# A helical minibinder against a Cytophagales BLUF domain-containing protein

The surface covered by the binder combines strands, a helical segment and neighbouring loops of the target, a BLUF domain-containing protein from Cytophagales. A 78-residue minibinder lies against it using two helices, here called helix 1 and helix 2. All structures, and all gains, losses and neutral effects described, are computational estimates rather than measurements.

Target sequence: MEHCIVYLSYLRPQVNESELVRLLTQSRQNNQQAGITGVMLSVRGSILQVLEGPKQTVEALYHRIQSDNRHFKISTVVDRPIQQRLFADMAMGYETISSQQLDQIRSLVDLEQPDGLDRQSQDALLLRTIRLFYQSNRFN

Starting binder sequence: NEEERLKARLEAIQNLYNIARQQLKEARRDYKKAIKDPSVSPEEKEFYASFYRGQKRFYKVLARALKKDRKAYERAKQ

Here is the predicted structure of the unmutated complex.
């Protein structure tokens, strides 16, 4: 059974860049071994993460994330079964925040599209959430 | 049908708005604590301020989206 969890959080200010890199590298390796795909978007300490994979695996990973004191104020946005993964074709699952990560997301959703336009019948709640998160966080 | 689609869309944005509102309240509280604490460096204080401003933007974007979705759903109910 394929499952999807999307959550919002933010990092504590004491989490420095090298700790963030280590956290994401470890997560990437664990995701590859467990067959989990998805993306993480981190802007100015705010985090949106999508986890896709087998239900038990995704839930176990999410419980570990919720226990990690480096993540702060975790809120579950989506927690449901899915028939097909949105990010199945993205190699390695996800990477640290960079222009490269944004290019990967742009292959699936127009991040600059104003909210409220139904251009492709792809107003899936997940893609809209990613777009709104990006648009609100890309500038100061 | 269109009414059911718009209702589901409204419920999802309402949930996201509620999350963002709570996160904004907490970001403001964290910022206010940080500016009063002499052990918090100026760089850390600015991080808290920047984060609080970001959460305000997220909240405002979602409030606007929620208002639009509510109007669309109410029109479809007629």
């Amino acid at each position: 059974m394929e499952h999807c969890i999307v959550y919002l959080s933010y990092l504590r200010p004491q989490v420095n860049e090298s700790e963030l890199v280590r956290l994401l590298t470890q997560s990437r390796q664990n995701n590859q071994q467990a067959g989990i795909t998805g993306v993480m978007l981190s802007v100015r300490g705010s985090i949106l993460q999508v986890l896709e994979g087998p239900k038990q695996t995704v839930e176990a990973l999410y419980h570990r994330i919720q226990s990690d004191n480096r993540h702060f104020k975790i809120s579950t946005v989506v927690d449901r079964p899915i028939q097909q993964r949105l990010f199945a074709d993205m190699a390695m699952g996800y990477e640290t925040i960079s222009s490269q990560q944004l290019d990967q997301i742009r292959s699936l959703v127009d991040l600059e599209q104003p909210d409220g336009l139904d251009r492709q019948s792809q107003d899936a709640l997940l893609l809209r959430t990613i777009r709104l998160f990006y648009q609100s966080n890309r500038f100061n | 049908n269109e009414e059911e689609r718009l209702k589901a869309r409204l419920e999802a944005i309402q949930n996201l708005y509620n999350i963002a509102r709570q996160q904004l309240k907490e970001a403001r509280r964290d910022y206010k604590k940080a500016i009063k604490d002499p052990s918090v460096s100026p760089e850390e204080k600015e991080f808290y301020a920047s984060f609080y401003r970001g959460q305000k933007r997220f909240y405002k974007v979602l409030a606007r989206a929620l208002k639009k979705d509510r109007k669309a759903y109410e029109r479809a109910k007629q």

Each candidate carries several replacements in the binder and is compared with the baseline, the best design up to that point.

## The target's helical face and the Pro13 loop

Against the starting baseline, G54Y/D69W is predicted to leave a much poorer binder. Both positions lie in helix 2, where Gly54 has no steady contact and Asp69 forms a salt bridge with target Arg128. The candidate cannot be placed reliably on the target. Tryptophan removes the complementary charge and adds bulk, a plausible cause, though the two replacements are not separated here.

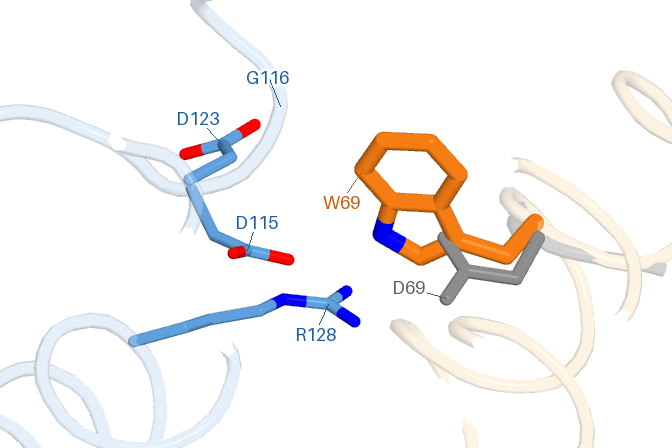
D69W overlaid on the earlier pose near Asp115, Asp123 and Arg128, with the old side chain gray, the new one orange and target residues blue. Throughout, dashed lines are the polar contacts of just the one model drawn; the discussion ignores those that don't recur across predictions.

The modelled grip of L16A/F47S/R57P is looser than the baseline's. Leu16 in helix 1 rests on target Val77 and Thr129. In helix 2, Phe47 lies against target Pro13, while Arg57 hydrogen-bonds to the backbone of target Ser136 and touches Asn140. No dependable pose emerges. Shrinking two hydrophobic side chains and putting proline into a helix could each contribute.

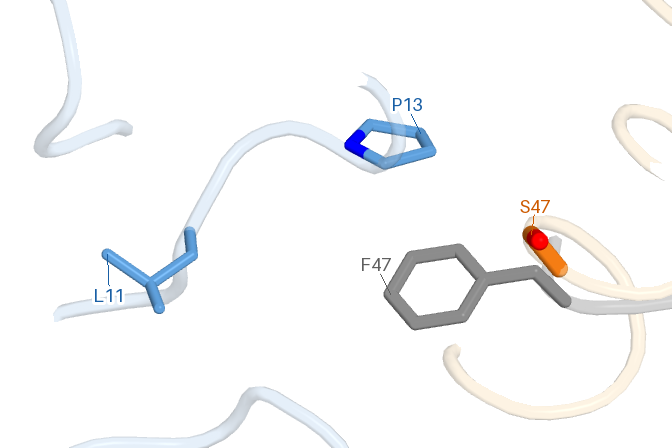
F47S overlaid on the earlier pose, beside target Leu11 and Pro13.

The computed affinity of R9L/R57E/D69H sinks far below the baseline, and its binding mode is uncertain. Replacing Arg9 in helix 1 removes a positive charge close to target Arg128, which would be expected to help. However, Glu57 cannot donate arginine's hydrogen bond, and His69 lacks the negative charge for the salt bridge, so any benefit may be outweighed.

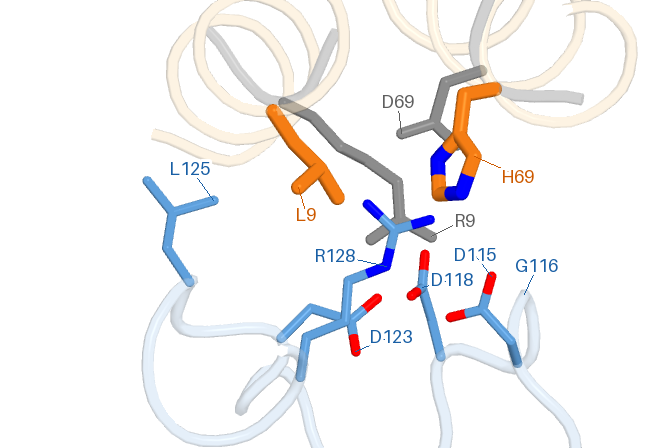
R9L and D69H overlaid on the earlier pose, near target Asp118, Leu125 and Arg128.

Y48K/G54Y/V61L, all in helix 2, is predicted to roughly preserve affinity, and the baseline stays. Lys48 gives up tyrosine's marginal contact with target Pro13, and Tyr54 settles against target Tyr10. Leu61 keeps valine's contacts with target Leu132 and Ser136 and also reaches Gln135. Because Tyr54 is tolerated here, D69W becomes the likelier cause of the first candidate's decline.

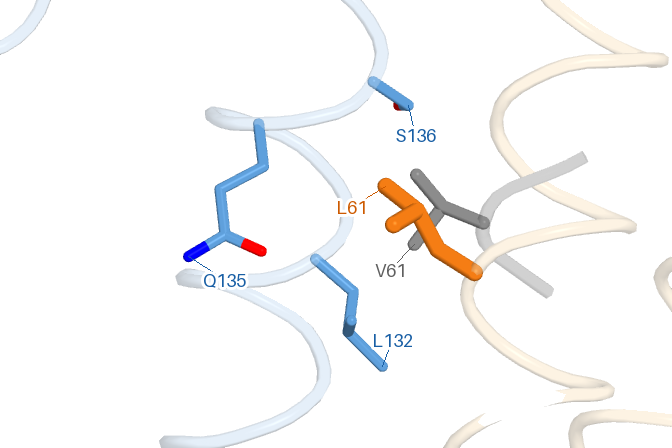
V61L beside target Leu132, Gln135 and Ser136.

For L16Q/F47V/L62I, the predicted outcome is a loss of affinity, with no reliable pose. Glutamine brings a polar amide to the site facing target Val77, and valine offers target Pro13 less surface than a phenyl ring. Leu62 in helix 2 only grazes target Leu132, so the other two replacements are the stronger suspects.

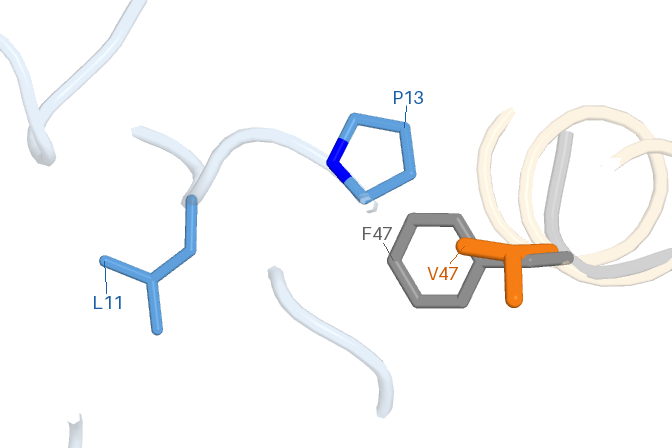
F47V overlaid on the earlier pose, next to target Leu11 and Pro13.

## Helix 1 and the target's Asp115 loop and Ser75 strand

Against the baseline, R9Q/Q23N is predicted to yield a better binder, and it becomes the new baseline. Both replacements are in helix 1. Gln9 ends the like-charge pairing with target Arg128, hydrogen-bonds to the backbone of target Asp118 and touches Leu125. Asn23 hydrogen-bonds to target Ser75, which the longer glutamine only brushed. Relief of repulsion and a better-placed amide may both help.

Elsewhere, binder Lys68 gains a hydrogen bond to the backbone of target Asp115, and binder Ala72 meets target Leu117, although binder Arg29 comes near the like-charged target Lys73.

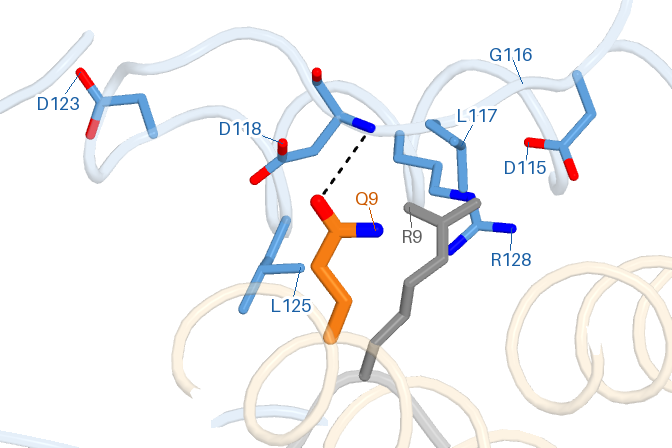
R9Q among target Leu117, Asp118, Leu125 and Arg128.

L6M/N23G/K68A has a looser predicted grip than this baseline. Met6 in helix 1 makes fuller contact with target Leu117 than leucine does, and binder Arg5 finds the backbone of target Arg119. Yet Gly23 loses the hydrogen bond to target Ser75, and Ala68 in helix 2 loses the one to target Asp115. The new contacts apparently do not compensate, and glycine may also destabilize helix 1.

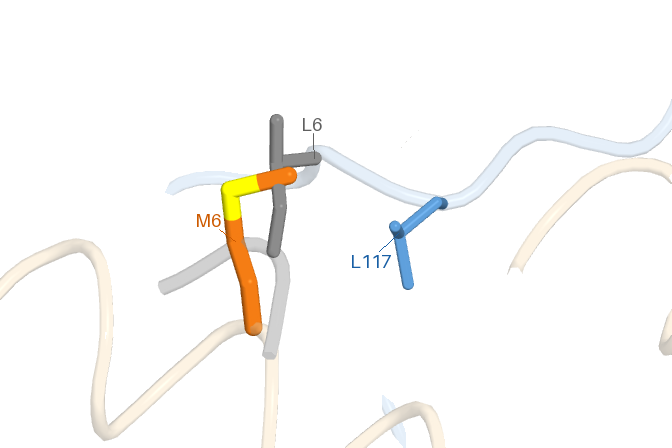
L6M beside target Leu117.

The expected affinity of L16P/D69N falls far below the baseline, and no trustworthy pose is found. Proline probably distorts helix 1 where it crosses target Val77 and Thr129. Asparagine resembles aspartate in shape but cannot form a salt bridge with target Arg128. Either defect might suffice.

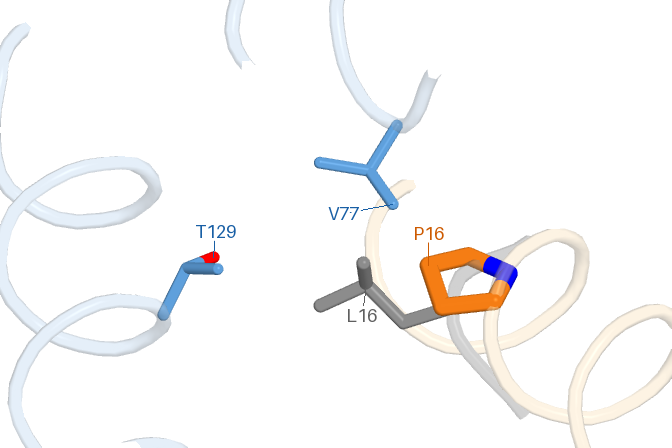
L16P overlaid on the earlier pose, facing target Val77 and Thr129.

A8L/N23Q/K68H is predicted to reduce affinity relative to the baseline. Leu8 in the binder's helix 1 makes no steady contact, whereas alanine skims target Leu125. Gln23 still hydrogen-bonds to target Ser75, so that bond does not explain the result. His68 no longer engages target Asp115, and binder Ala72 leaves target Leu117, suggesting a weaker hold on this loop.

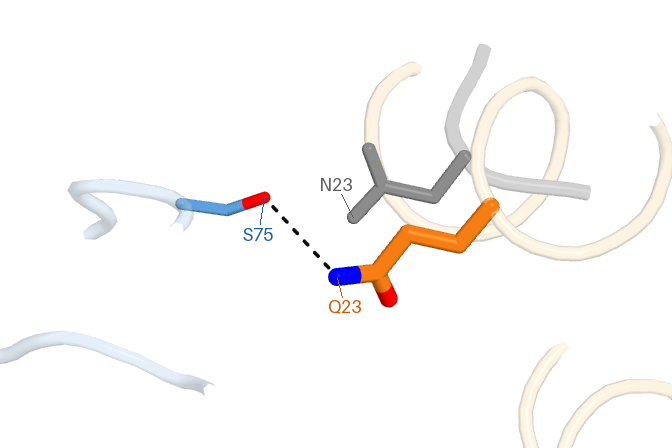
N23Q beside target Ser75.

## The target's Ser136 region and the loops around Tyr10

For L16S/D30E/R57Q, the prediction is a large loss of affinity, without a credible pose. In the baseline, Asp30 of helix 1 pairs with target Lys73, and Arg57 hydrogen-bonds to the backbones of target Ser136 and Phe139. Glu30 conserves the charge, so suspicion falls more on the small, polar Ser16 and the shorter, neutral Gln57.

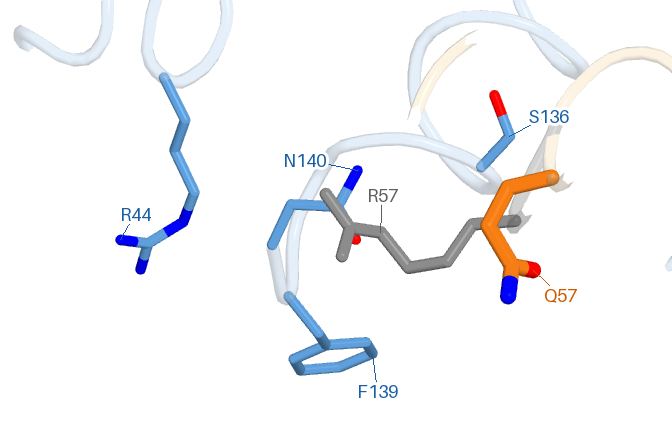
R57Q near target Ser136, Phe139 and Asn140.

Against the baseline, R57H/L62F is predicted to give a poorer binder. His57 touches target Ser136 but makes neither of arginine's backbone hydrogen bonds. Phe62 lies more fully on target Leu132 than leucine does, while binder Phe47 loses contact with target Arg12. Added hydrophobic contact seems insufficient to replace arginine's long reach to the target backbone.

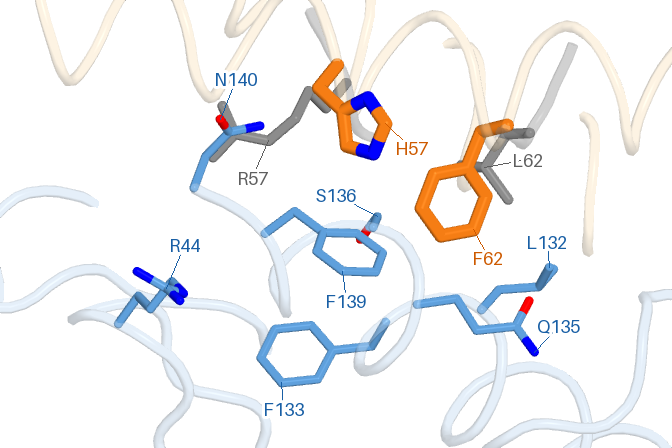
R57H and L62F along target Leu132, Ser136, Phe139 and Asn140.

The computed grip of R57N/F58Y/A65E, all in helix 2, is looser than the baseline's. Asn57 keeps the hydrogen bond to target Ser136 but not to Phe139. Tyr58 retains phenylalanine's contacts with target Leu8 and Ser136 and loses Phe133, perhaps because its hydroxyl suits this nonpolar site poorly.

Glu65 replaces a barely engaged alanine, forming a salt bridge with target Arg128 and touching Leu132. However, binder Val61, Lys68 and Ala72 lose their contacts with target Leu132, Asp115 and Leu117, respectively. A new salt bridge thus need not bring a net gain.

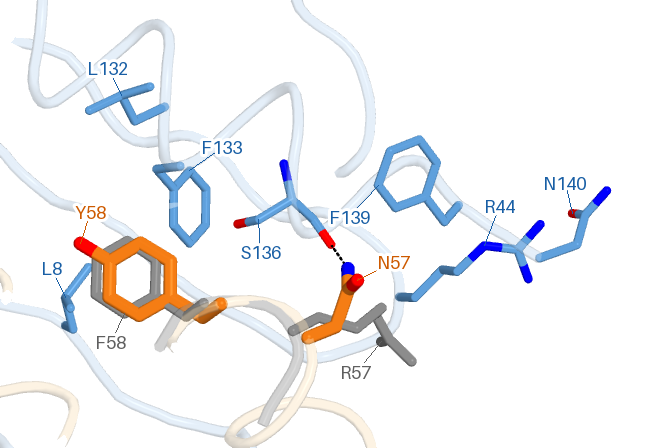
F58Y and R57N near target Leu8, Phe133, Ser136 and Phe139.

The predicted affinity of N23K/F47Y/A72I drops below the baseline. Lys23 trades the hydrogen bond to target Ser75 for one to the Lys73 backbone and touches target Leu8. Tyr47 bonds to the backbone of target Leu11 and keeps Pro13, but gives up phenylalanine's contacts with Tyr10, Arg12 and Phe72. Ile72 in helix 2 touches target Leu117, as alanine does.

Helix 1 gains some packing, but binder Asp30 loses its salt bridge to target Lys73, and binder Phe51 leaves target Phe72 and Lys73. Poorer seating on these loops may account for the decline.

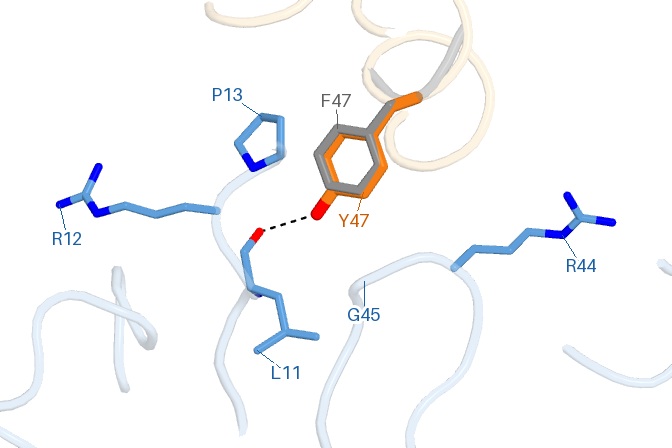
F47Y near target Leu11, Arg12 and Pro13, with the old binder overlaid on the new pose.

E26S/F51V/G54K is predicted to enhance affinity and is carried forward as the baseline. Ser26 in helix 1 exchanges glutamate's salt bridge with target Lys73 for a hydrogen bond. In helix 2, Val51 keeps contact with target Tyr10 and Phe72 but releases Lys73. Where glycine offers nothing, Lys54 lies along target Tyr10 and hydrogen-bonds to the backbone of target Arg44.

Binder Gln55 now touches and hydrogen-bonds to target Tyr10, and binder Phe58 reaches target Leu132, though a few other contacts lapse. The smaller Val51 may let helix 2 settle around the tyrosine, but no replacement can be credited alone.

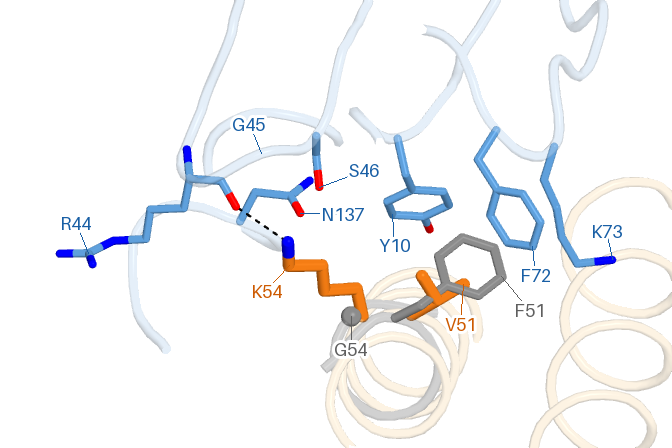
F51V and G54K around target Tyr10, Arg44, Phe72 and Lys73.

For Q9R/F47R/F58L, the computed outcome is a large loss of affinity, and the pose is unresolved. Arg9 restores the charge that faced target Arg128 at the start, and Arg47 puts another where phenylalanine contacts target Arg12, Pro13 and Phe72. Leu58 removes the ring lying against target Leu8, Leu132, Phe133 and Ser136. Repulsion and reduced packing plausibly combine.

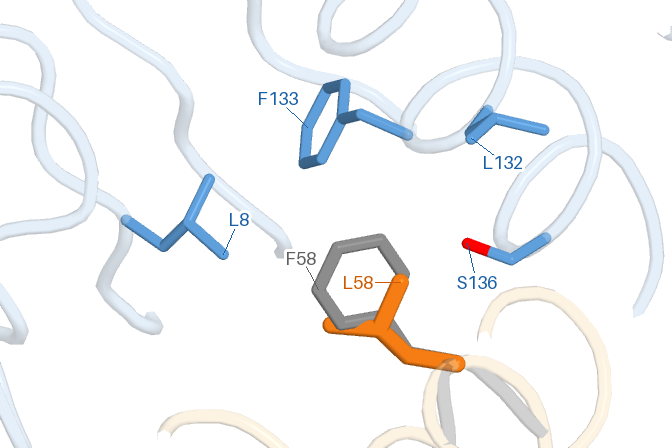
F58L overlaid on the earlier pose, among target Leu8, Leu132, Phe133 and Ser136.

Against the baseline, K54F/R57L/K68S is predicted to leave a far poorer binder, with no well-defined pose. The original helix 2 side chains all hydrogen-bond to the target backbone: Lys54 at Arg44, Arg57 at Ser136 and Asn140, and Lys68 at Asp115. Phenylalanine and leucine side chains cannot donate such bonds, and serine is probably too short. Since Tyr54 is tolerated in an earlier candidate, ring size alone is an unlikely explanation.

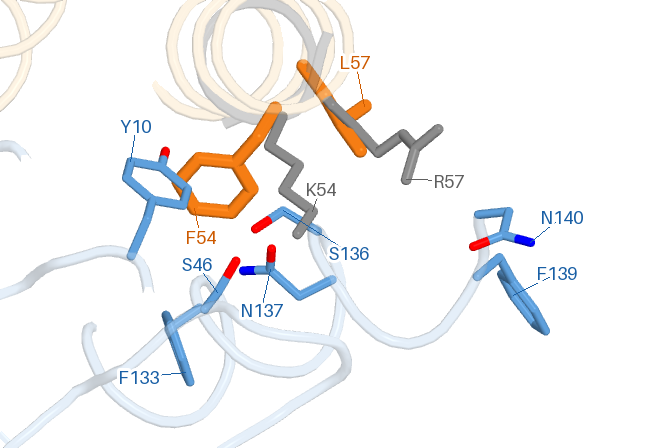
K54F and R57L overlaid on the earlier pose, near target Tyr10, Ser136 and Asn140.

## The target's Leu125 patch and the rim of the interface

The modelled grip of R5F/A12Y/Q55D is tighter than the baseline's, and this candidate takes its place. In helix 1, Phe5 lies against target Arg119, where arginine makes no steady contact. Tyr12 extends alanine's contact with target Leu125 to Val78 and Thr129, and hydrogen-bonds to the threonine. In helix 2, Asp55 keeps glutamine's interactions with target Tyr10 and adds a salt bridge to Lys73.

Binder Glu2 also pairs with target Arg119, while binder Asp30 loses target Lys73 and binder Phe58 loses target Leu132. Fuller packing and better charge matching probably share the credit.

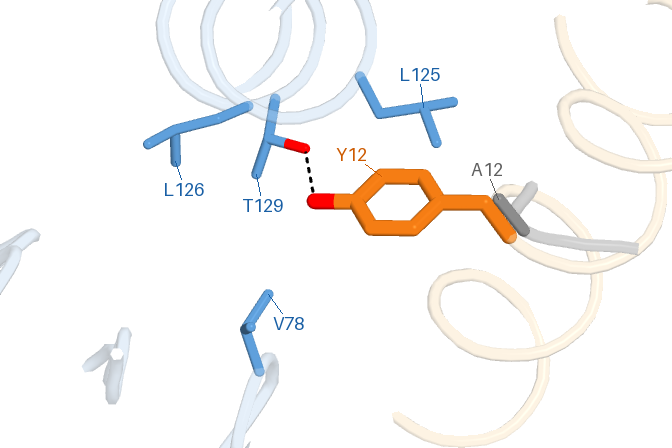
A12Y among target Val78, Leu125, Leu126 and Thr129.

The predicted affinity of N1S/E43R/A72R stays about level with the baseline, which is retained. Position 1, at the binder's terminus, has no steady contact before or after. In helix 2, two previously unengaged positions reach the target: Arg43 hydrogen-bonds to the Pro13 backbone, and Arg72 touches Leu117 but approaches the like-charged Arg128. Binder Lys68 loses its hydrogen bond to target Asp115. These effects may cancel.

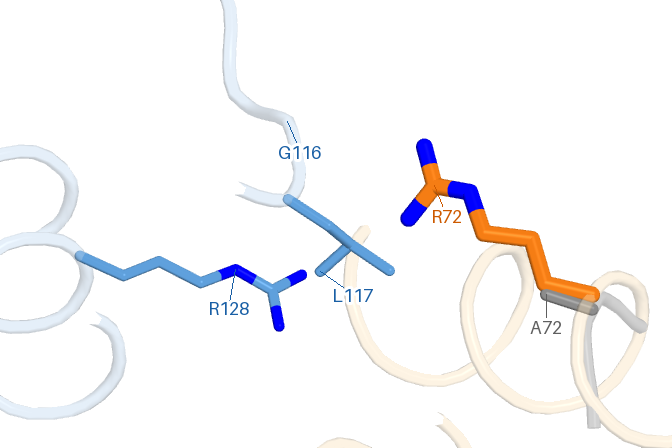
A72R near target Gly116, Leu117 and Arg128.

## The interface as a whole

The best design overall carries R5F/R9Q/A12Y/Q23N/E26S/F51V/G54K/Q55D. It is predicted to bind far better than the starting design, and its interface is modelled with confidence.

Final binder sequence: NEEEFLKAQLEYIQNLYNIARQNLKSARRDYKKAIKDPSVSPEEKEFYASVYRKDKRFYKVLARALKKDRKAYERAKQ

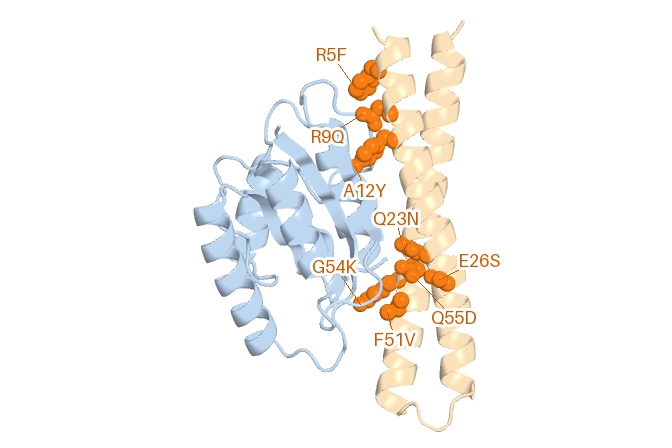
The final complex, with the target pale blue, the binder pale orange and side chains that differ from the start as orange spheres.

Because replacements come in groups, preferences at single positions remain inferences. The predictions favor keeping the binder's hydrophobic anchors: Leu16 over target Val77 and Thr129, Phe47 on the Pro13 loop and Phe72, and Phe58 against Leu8 and Ser136. Binder Ile19 and Val61 add nonpolar contact. They also favor aromatic rings at binder positions 5 and 12, facing target Arg119 and the Leu125 patch, and a compact valine at position 51 beside target Tyr10.

Among polar binder residues, the predictions favor Asp55 and Asp69 opposite target Lys73 and Arg128, a neutral Gln9 near Arg128, and short Asn23 and Ser26 beside target Ser75 and Lys73. Long, basic donors suit binder positions 54, 57 and, less certainly, 68, where they reach the target backbone.

The changes to avoid, on these predictions, are proline in the helices, small or polar residues at position 16, positive charge at position 9, and loss of Phe47, Arg57, Phe58 or Asp69. Every candidate that replaces one of those four has lower predicted affinity, even when the substitution looks conservative.